A proline in a short loop between two strands marked this site on the target, a glutathione S-transferase from Pseudomonadota. The binder was an antibody Fv. All structures and effects described here came from computational prediction, and none was measured.

Target sequence: MITFYTYPGPNSRKAQIMLEESGEAYETRTVDITKGEQFDPAYLRISPNNKIPAIVDHTPSGDVPVFETAAILIYLAEKTRRLLPAAGPGRIDVMAWLVWGTGGVGGTLPQLHHYADLPERVPGTVERFATEAVRLFNVLERRLKDREYICGDYSIADIPTFCSAAGWLGRVRELSDGKLGETPAIDRWLKAVASRPAVKRVG

Starting design: VH: QVQLVQSGAEVKKPGASVKVSCKASGYVDIFSSSHWVRQAPGQGLEWMGRISILTGYTKYAPRLQDRVTMTRDTSTSTVYMELSSLRSEDTAVYYCARGQSEEPLAYWGQGTTVTVSS VL: DVVMTQSPLSLPVTLGQPASISCKSSQSLLDLWGGNLLHWFQQRPGQSPRRLIYKASNRASGVPDRFSGSGSGTDFTLKISRVEAEDVGVYYCMQSFEEPLTFGQGTRLEIK

In silico complex, binder last:
Amino acid sequence: MITFYTYPGPNSRKAQIMLEESGEAYETRTVDITKGEQFDPAYLRISPNNKIPAIVDHTPSGDVPVFETAAILIYLAEKTRRLLPAAGPGRIDVMAWLVWGTGGVGGTLPQLHHYADLPERVPGTVERFATEAVRLFNVLERRLKDREYICGDYSIADIPTFCSAAGWLGRVRELSDGKLGETPAIDRWLKAVASRPAVKRVG
Amino acid sequence: QVQLVQSGAEVKKPGASVKVSCKASGYVDIFSSSHWVRQAPGQGLEWMGRISILTGYTKYAPRLQDRVTMTRDTSTSTVYMELSSLRSEDTAVYYCARGQSEEPLAYWGQGTTVTVSS
Amino acid sequence: DVVMTQSPLSLPVTLGQPASISCKSSQSLLDLWGGNLLHWFQQRPGQSPRRLIYKASNRASGVPDRFSGSGSGTDFTLKISRVEAEDVGVYYCMQSFEEPLTFGQGTRLEIK
């Protein structure tokens, strides 16, 4: 049994999709970040970075806390032997694109969102992050040109970038003044991932 | 040094309930569970269930799940085990045990003798 | 339920001699990370059980180095290199691979 600590947001969706893909039984607990609950001492022992999401796996040998979306995805993939190769170059390929999606895309889009939504724009900030977002989505478009999923077969590498692209692809086009052009490979891939039962259950 | 101190011996009639407490002192791993294990006279050890200290998650042995309840009071570092609808075969020493790191039963209480007699 | 079978159930030993206790599980106790979720406990006469070996081969804190554990999968062994008078008691193996947690029947070690 897994306890899933969450609050509505894009990183929580990533972890919840993986929970559904894994088939693991889980219960959800809300950590209300608008009330500062992420700083509660009990939660800090699970997620020392004071962020959501996190999980606790209630194993017979003791509780296993996991924080960081990428670590949650790796943990669940290893536990279930799904969506991550056990060994070899294929495993490293999935890991590289997973980190690229959580660190690169996941590091850039929240900054773009933050500065674009300020009441007063800080000169150069939206342009900087929009330029990087365009570059990252062009990398993704090229990668998907001849692949059904980022690493060929559906994997944990797809989940974080799917959530980011589904939420932000259109906004990046807008904020980049059309410098992000058409993305037919991303569009096909978004449809394919969105059609998965686990993704539909999360919504 | 972790110590687990349990409540005192109990004598009960069939059909009654018993509630045993276990208080922890010293540093304990909050990701560990508190377990209950019983030992009938002259017999081996039987696991009854566990409670997660941090989250309150419980798992009970299937043979006992309709009669056992485990709770915790984090403010006093105390866990409780309640066994209802007592029978003579529930006569045993009841141990609490606490996990530490990779050790699921690293520390044990002194035991609580529960005698069920008609 | 995982069945844990110990042998022998009674183990008379001469002081200073080695002792060996076998524990067999009805299924593998090896987890996905290569850990064997098998643990050993000692219960001296009139006392609570106490930790001895965890995860097949790791000595718990404070346990003398004459105790060692070995084995993997379904077959496990506890060894005492030189039995001392204080080693008298019952030894249990236990698995934590799946719930319910289950113990072996116990091995009573006695000095002959």
């Amino acid at each position: 049994m897994i306890t899933f600590y969450t609050y509505p947001g894009p990183n929580s969706r990533k972890a919840q999709i993986m929970l559904e893909e894994s088939g693991e039984a889980y219960e959800t607990r809300t950590v209300d970040i608008t009330k500062g609950e992420q700083f509660d001492p009990a939660y800090l022992r699970i997620s020392p970075n004071n962020k959501i999401p996190a999980i606790v796996d209630h194993t017979p040998s003791g509780d296993v806390p996991v924080f960081e979306t990428a670590a949650i995805l790796i943990y669940l993939a290893e536990k279930t032997r799904r969506l991550l190769p056990a060994a070899g170059p294929g495993r490293i390929d999935v890991m590289a694109w997973l980190v690229w999606g959580t660190g690169g895309v996941g590091g850039t889009l929240p900054q773009l969102h933050h500065y674009a939504d300020l009441p007063e724009r800080v000169p150069g900030t939206v342009e900087r992050f929009a330029t990087e977002a365009v570059r990252l989505f062009n990398v993704l478009e090229r990668r998907l040109k001849d692949r059904e999923y980022i690493c060929g077969d559906y994997s944990i590498a797809d989940i974080p970038t799917f959530c980011s692209a589904a939420g932000w692809l259109g906004r990046v086009r807008e904020l980049s003044d059309g410098k992000l052009g058409e993305t037919p490979a991303i569009d096909r891939w978004l449809k394919a991932v969105a059609s998965r039962p686990a993704v539909k259950r999360v919504g | 040094q972790v110590q687990l101190v349990q409540s005192g011996a109990e004598v009960k009639k069939p059909g009654a309930s018993v509630k045993v407490s276990c208080k922890a002192s010293g540093y304990v791993d909050i990701f560990s569970s508190s377990h209950w294990v019983r030992q009938a006279p002259g017999q081996g050890l039987e696991w009854m269930g566990r409670i997660s200290i941090l989250t309150g998650y419980t798992k009970y042995a299937p043979r006992l799940q309709d009669r056992v309840t485990m709770t915790r009071d984090t403010s006093t570092s105390t866990v409780y085990m309640e066994l209802s609808s007592l029978r003579s075969e529930d006569t045993a020493v009841y141990y609490c045990a606490r996990g530490q790191s990779e050790e699921p039963l690293a520390y044990w209480g002194q035991g609580t003798t529960v005698t069920v007699s008609s | 339920d995982v069945v844990m079978t110990q042998s022998p159930l009674s183990l008379p030993v001469t002081l200073g001699q080695p002792a060996s206790i076998s524990c067999k599980s009805s299924q593998s106790l090896l987890d996905l990370w290569g850990g064997n979720l098998l643990h050993w406990f000692q219960q001296r006469p009139g006392q609570s059980p106490r930790r001895l070996i965890y995860k097949a081969s790791n000595r718990a804190s404070g346990v003398p180095d004459r105790f060692s554990g070995s084995g993997s999968g379904t077959d496990f062994t506890l060894k005492i290199s030189r039995v001392e008078a204080e080693d008298v008691g019952v030894y249990y193996c236990m698995q934590s691979f799946e719930e319910p947690l289950t113990f072996g029947q116990g091995t009573r070690l006695e000095i002959k």

Numbering is sequential along each chain. Binder residues carry a VH or VL prefix, and all others belong to the target.

At the start, CDR-L3 met that proline, Pro60, and its neighbour Ser61. CDR-H2 hydrogen-bonded to His58, Thr59 and Asp63 on the flanking strands, CDR-H1 reached the helix bearing Arg45 and Ile46, and CDR-L1 lay against Tyr75, Lys79 and Arg81. Each round compared one substitution with the incumbent, the best design so far.

## Round 1: VL Ser96 to Asp

VL Ser96, in CDR-L3, hydrogen-bonded to Ser61 and was changed to Asp. The predicted outcome for binding was an improvement, and the variant became the incumbent. The aspartate kept a hydrogen bond to Ser61 and added a backbone bond and packing there. A closer fit to the loop may have helped, without necessarily depending on the charge.

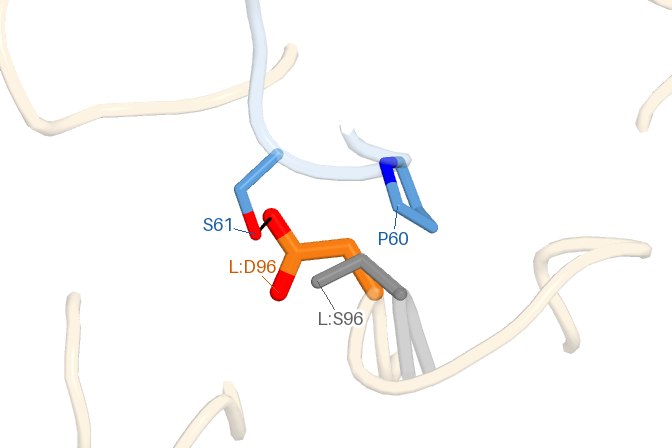
VL Ser96 to Asp, with the old side chain in gray, the new one in orange, and target Pro60 and Ser61 in blue. Throughout, dashed lines are the polar contacts of just the one model drawn; the text follows the consensus of the predictions, so the two can differ.

## Round 2: VH Phe31 to His

Histidine replaced VH Phe31 of CDR-H1, which lay against Arg45, Ile46, Asp63 and Pro65 and shared a backbone hydrogen bond with Asp63. The predicted effect was that binding got much weaker, so Phe stayed. The variant could not be placed reliably on the target. A smaller, more polar ring probably suited the nonpolar surfaces of Ile46 and Pro65 poorly.

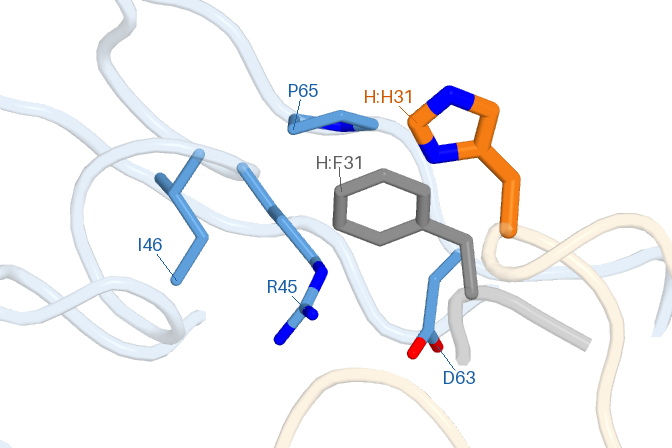
VH Phe31 to His, with target Arg45, Ile46, Asp63 and Pro65.

## Round 3: VL Asp96 to Leu

VL Asp96, hydrogen-bonded to Ser61 and packed against it, was exchanged for Leu. With this substitution, recognition of the target was expected to continue essentially unaltered, and Asp remained. Leucine lost the hydrogen bonds but rested against both Pro60 and Ser61, while VH Phe31 lost contact with Ile46. Nonpolar packing may have made up for the polar bonds.

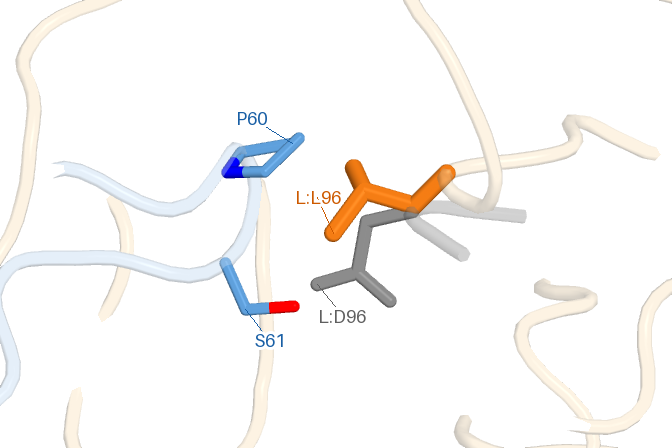
VL Asp96 to Leu, beside target Pro60 and Ser61.

## Round 4: VH Ile30 to Gly

VH Ile30, which leaned on Arg45 from CDR-H1, was cut back to Gly. The computed outcome for binding was no appreciable change, and the incumbent stood. Glycine only grazed Arg45, but VH Leu54 now packed against that arginine, perhaps compensating. VH Phe31 also stopped packing against Asp63.

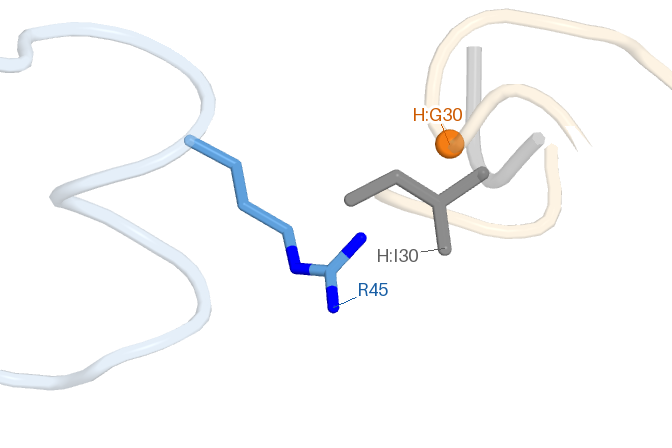
VH Ile30 to Gly, beside target Arg45.

## Round 5: VL Glu99 to Asp

VL Glu99, in CDR-L3, rested against Pro60 and was shortened to Asp. The modelled effect was that binding got much stronger, and this variant, still carrying VL Asp96, became the incumbent. Aspartate touched the same proline, and VH Phe31 lost its contact with Ile46, so the contacts did not explain the gain. Possibly the shorter side chain held its charge in a more comfortable position beside the loop.

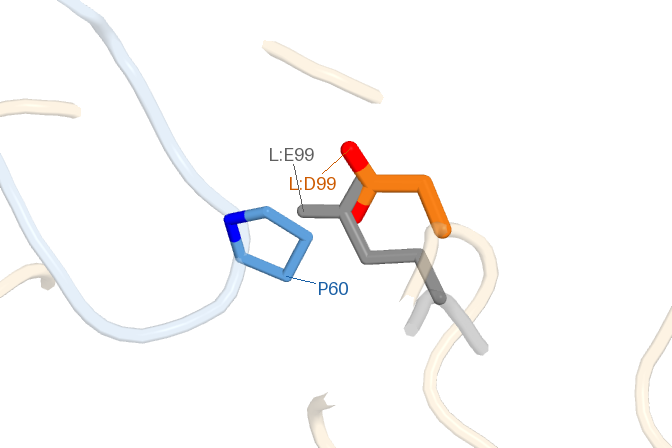
VL Glu99 to Asp, next to target Pro60.

## Round 6: VH Arg50 to Gln

Glutamine replaced VH Arg50 of CDR-H2, which hydrogen-bonded to the backbone of His58 and Thr59 and lay against Pro60. Recognition of the target was predicted to deteriorate sharply, and Arg was retained. No dependable arrangement of the complex emerged. Glutamine, shorter and uncharged, probably could not match the reach and multiple hydrogen-bond donors that suit arginine to backbone carbonyls.

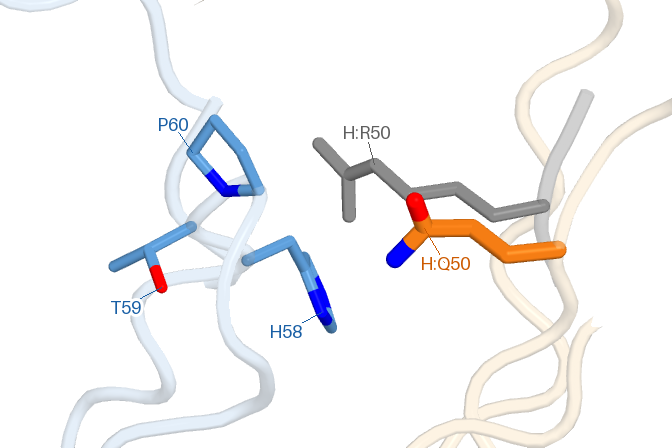
VH Arg50 to Gln, with target His58, Thr59 and Pro60.

## Round 7: VH Ser52 to Arg

VH Ser52, a CDR-H2 residue hydrogen-bonded to Asp63, was changed to Arg. The predicted outcome for binding was a steep decline, so Ser stayed. The binder's position on the target became uncertain. Although arginine can pair with aspartate, there was probably too little room for it where a small hydroxyl had fitted.

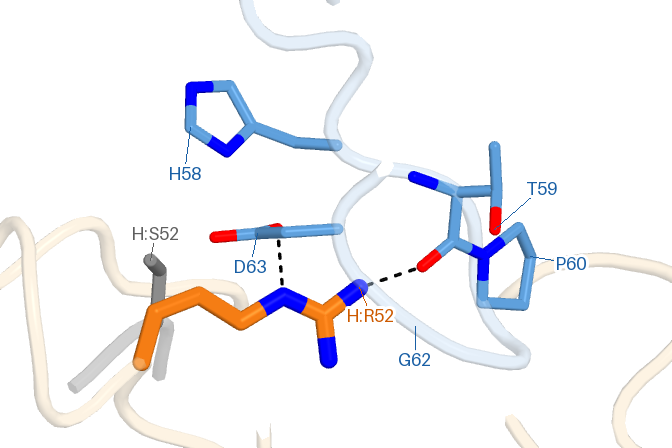
VH Ser52 to Arg, with target His58, Thr59, Pro60, Gly62 and Asp63.

## Round 8: VL Gly35 to Asn

Asparagine replaced VL Gly35, a CDR-L1 residue with no consistent target contact. The expected effect was that binding got neither stronger nor weaker, and the incumbent was kept. Asparagine found no lasting partner either, suggesting that this position lay outside the working interface.

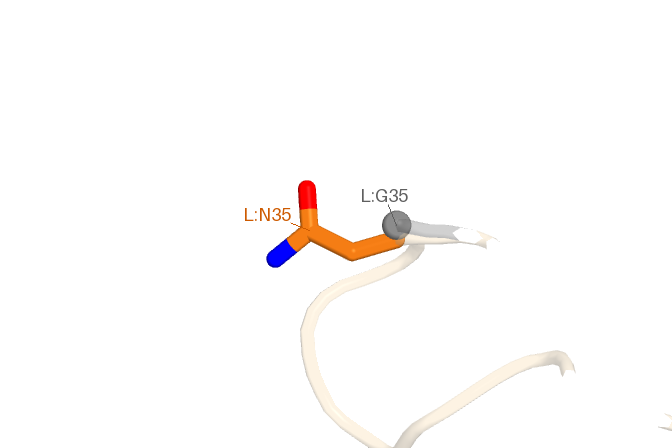
VL Gly35 to Asn, with no target residue near enough to be drawn.

## Round 9: VL Leu37 to Asn

VL Leu37, in CDR-L1, only brushed Ser61 and was exchanged for Asn. Recognition of the target was predicted to continue much as before, so Leu remained. Asparagine made similarly faint contact, and VL Asp96 lost its backbone hydrogen bond to Ser61. That bond, taken alone, therefore seemed dispensable.

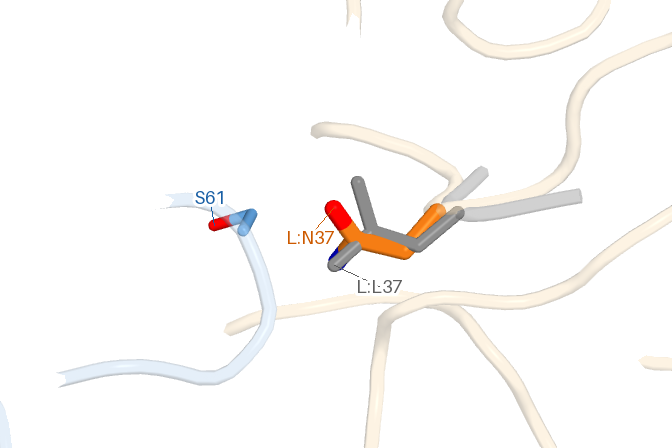
VL Leu37 to Asn, near target Ser61.

## Round 10: VH Val28 to Thr

VH Val28, in CDR-H1, had no persistent contact with the target and was changed to Thr. The modelled outcome for binding was little change, and the substitution was not kept. Threonine, similar in shape but more polar, just reached Arg45, probably too lightly to matter.

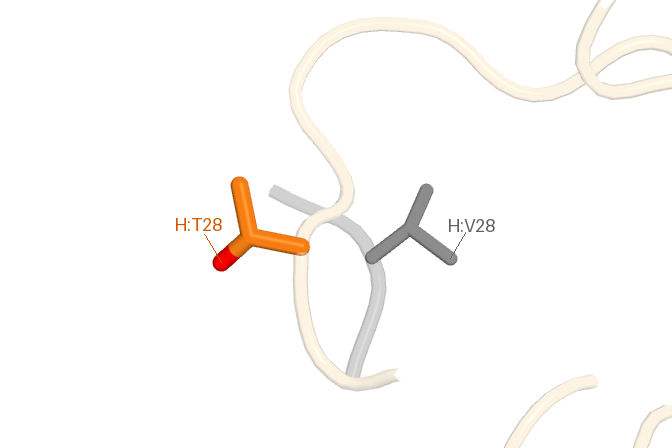
VH Val28 to Thr, with no target residue close enough to appear.

## Round 11: VL Asp96 to Ser

VL Asp96, which packed against Ser61 and hydrogen-bonded to it, was returned to Ser. The computed effect was that binding got neither stronger nor weaker, and Asp stayed in the incumbent. Serine now made the same contacts as aspartate, including the backbone bond it had lacked at the start. With VL Asp99 present, the loop may have seated well with either residue, making the advantage in round 1 dependent on context.

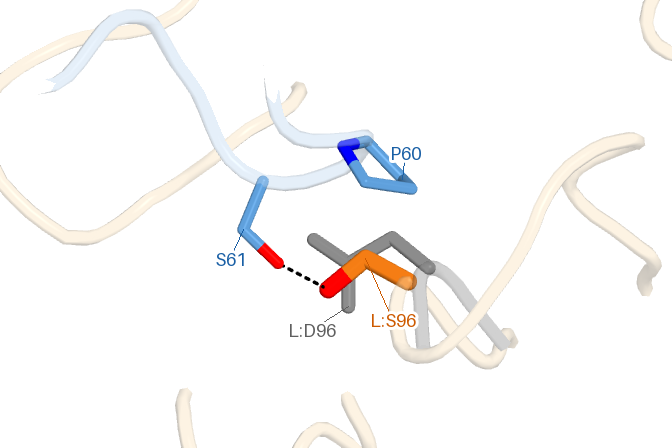
VL Asp96 to Ser, beside target Pro60 and Ser61.

## Round 12: VL Leu32 to Met

Methionine replaced VL Leu32 of CDR-L1, which in the incumbent rested against the helical residue Lys79. Recognition of the target was expected to remain about the same, and Leu was retained. Methionine spread across Tyr75, Glu78 and Lys79. The cost of ordering its more flexible side chain may have offset the broader contact.

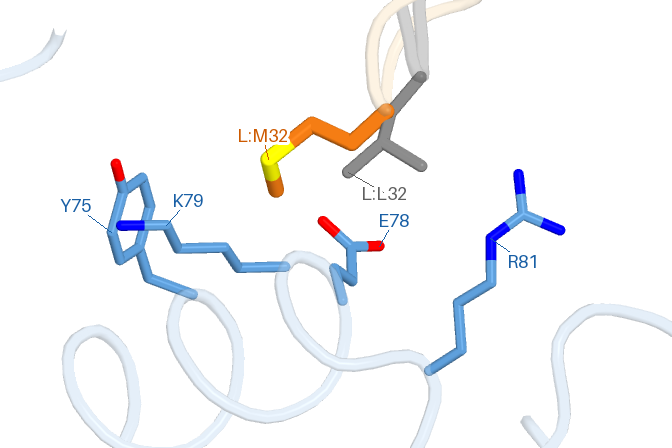
VL Leu32 to Met, with target Tyr75, Glu78, Lys79 and Arg81.

## Round 13: VH Ser52 to Tyr

VH Ser52, the hydrogen-bond partner of Asp63, was changed to Tyr. The predicted outcome for binding was a large decline, and the incumbent stood. The complex could not be modelled with confidence. Tyrosine retains a hydroxyl but carries it beyond a bulky ring, so crowding was the likely cause, as with arginine.

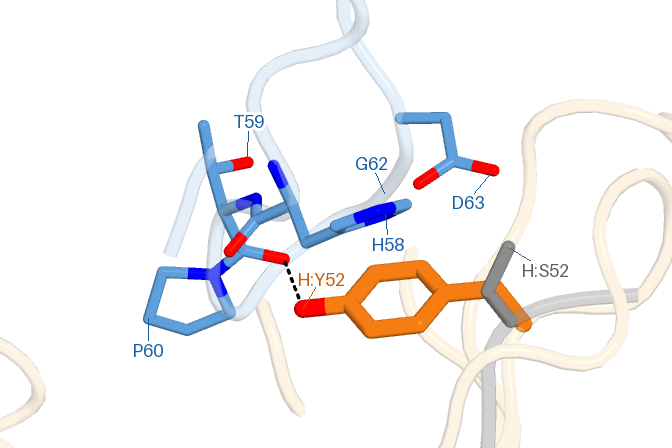
VH Ser52 to Tyr, with target His58, Thr59, Pro60, Gly62 and Asp63.

## Round 14: VL Glu98 to Met

VL Glu98, in CDR-L3, skimmed Pro60 and was replaced by Met. The expected effect was that binding got no stronger and no weaker, so Glu remained. Methionine touched the proline just as lightly, suggesting that neither charge nor nonpolar surface counted for much here.

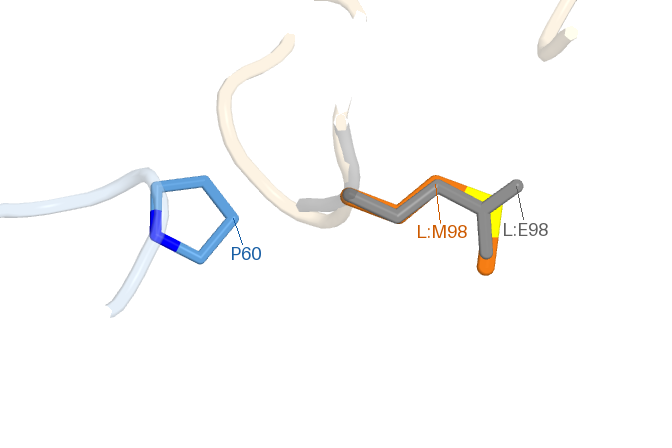
VL Glu98 to Met, near target Pro60.

## The overall best design

The best design carried two substitutions, VL Ser96 to Asp and VL Glu99 to Asp. Its predicted binding was far better than that of the start, although confidence in the modelled interface was only moderate.

Final design: VH: QVQLVQSGAEVKKPGASVKVSCKASGYVDIFSSSHWVRQAPGQGLEWMGRISILTGYTKYAPRLQDRVTMTRDTSTSTVYMELSSLRSEDTAVYYCARGQSEEPLAYWGQGTTVTVSS VL: DVVMTQSPLSLPVTLGQPASISCKSSQSLLDLWGGNLLHWFQQRPGQSPRRLIYKASNRASGVPDRFSGSGSGTDFTLKISRVEAEDVGVYYCMQDFEDPLTFGQGTRLEIK

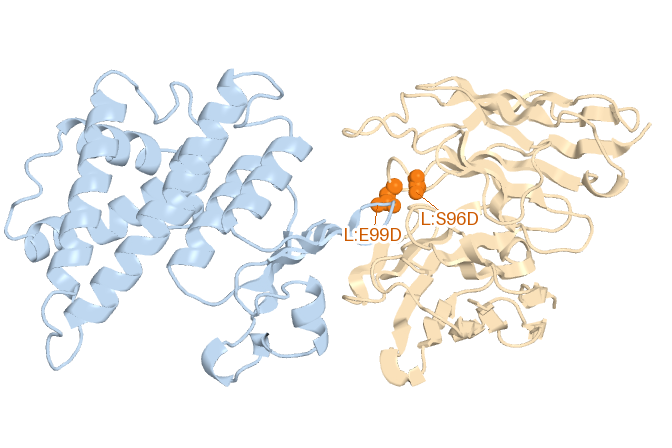
The whole final complex, with the target in pale blue, the binder in pale orange, and side chains that differ from the start as orange spheres.

The predictions favored a binder that held the Pro60 loop and its flanking strands with both chains. In VH, they favored a nonpolar aromatic ring at 31 against Arg45, Asp63 and Pro65, arginine at 50 to reach the His58 and Thr59 backbone, and a small hydroxyl at 52 for Asp63. VH Leu54, VH Thr55, VH Tyr57 and VL Leu101 also made contact but were never varied.

In VL, the clearest preference was for Asp over Glu at 99, beside Pro60. VL position 96 was more permissive: Asp helped initially, but Leu matched it, as did Ser once VL Asp99 was present. The substitutions tried at VH 28 and 30 and VL 32, 35, 37 and 98 made little predicted difference, even where they added contacts. The changes to avoid, by these predictions, were a smaller polar ring at VH 31, a shorter neutral side chain at VH 50, and bulk at VH 52.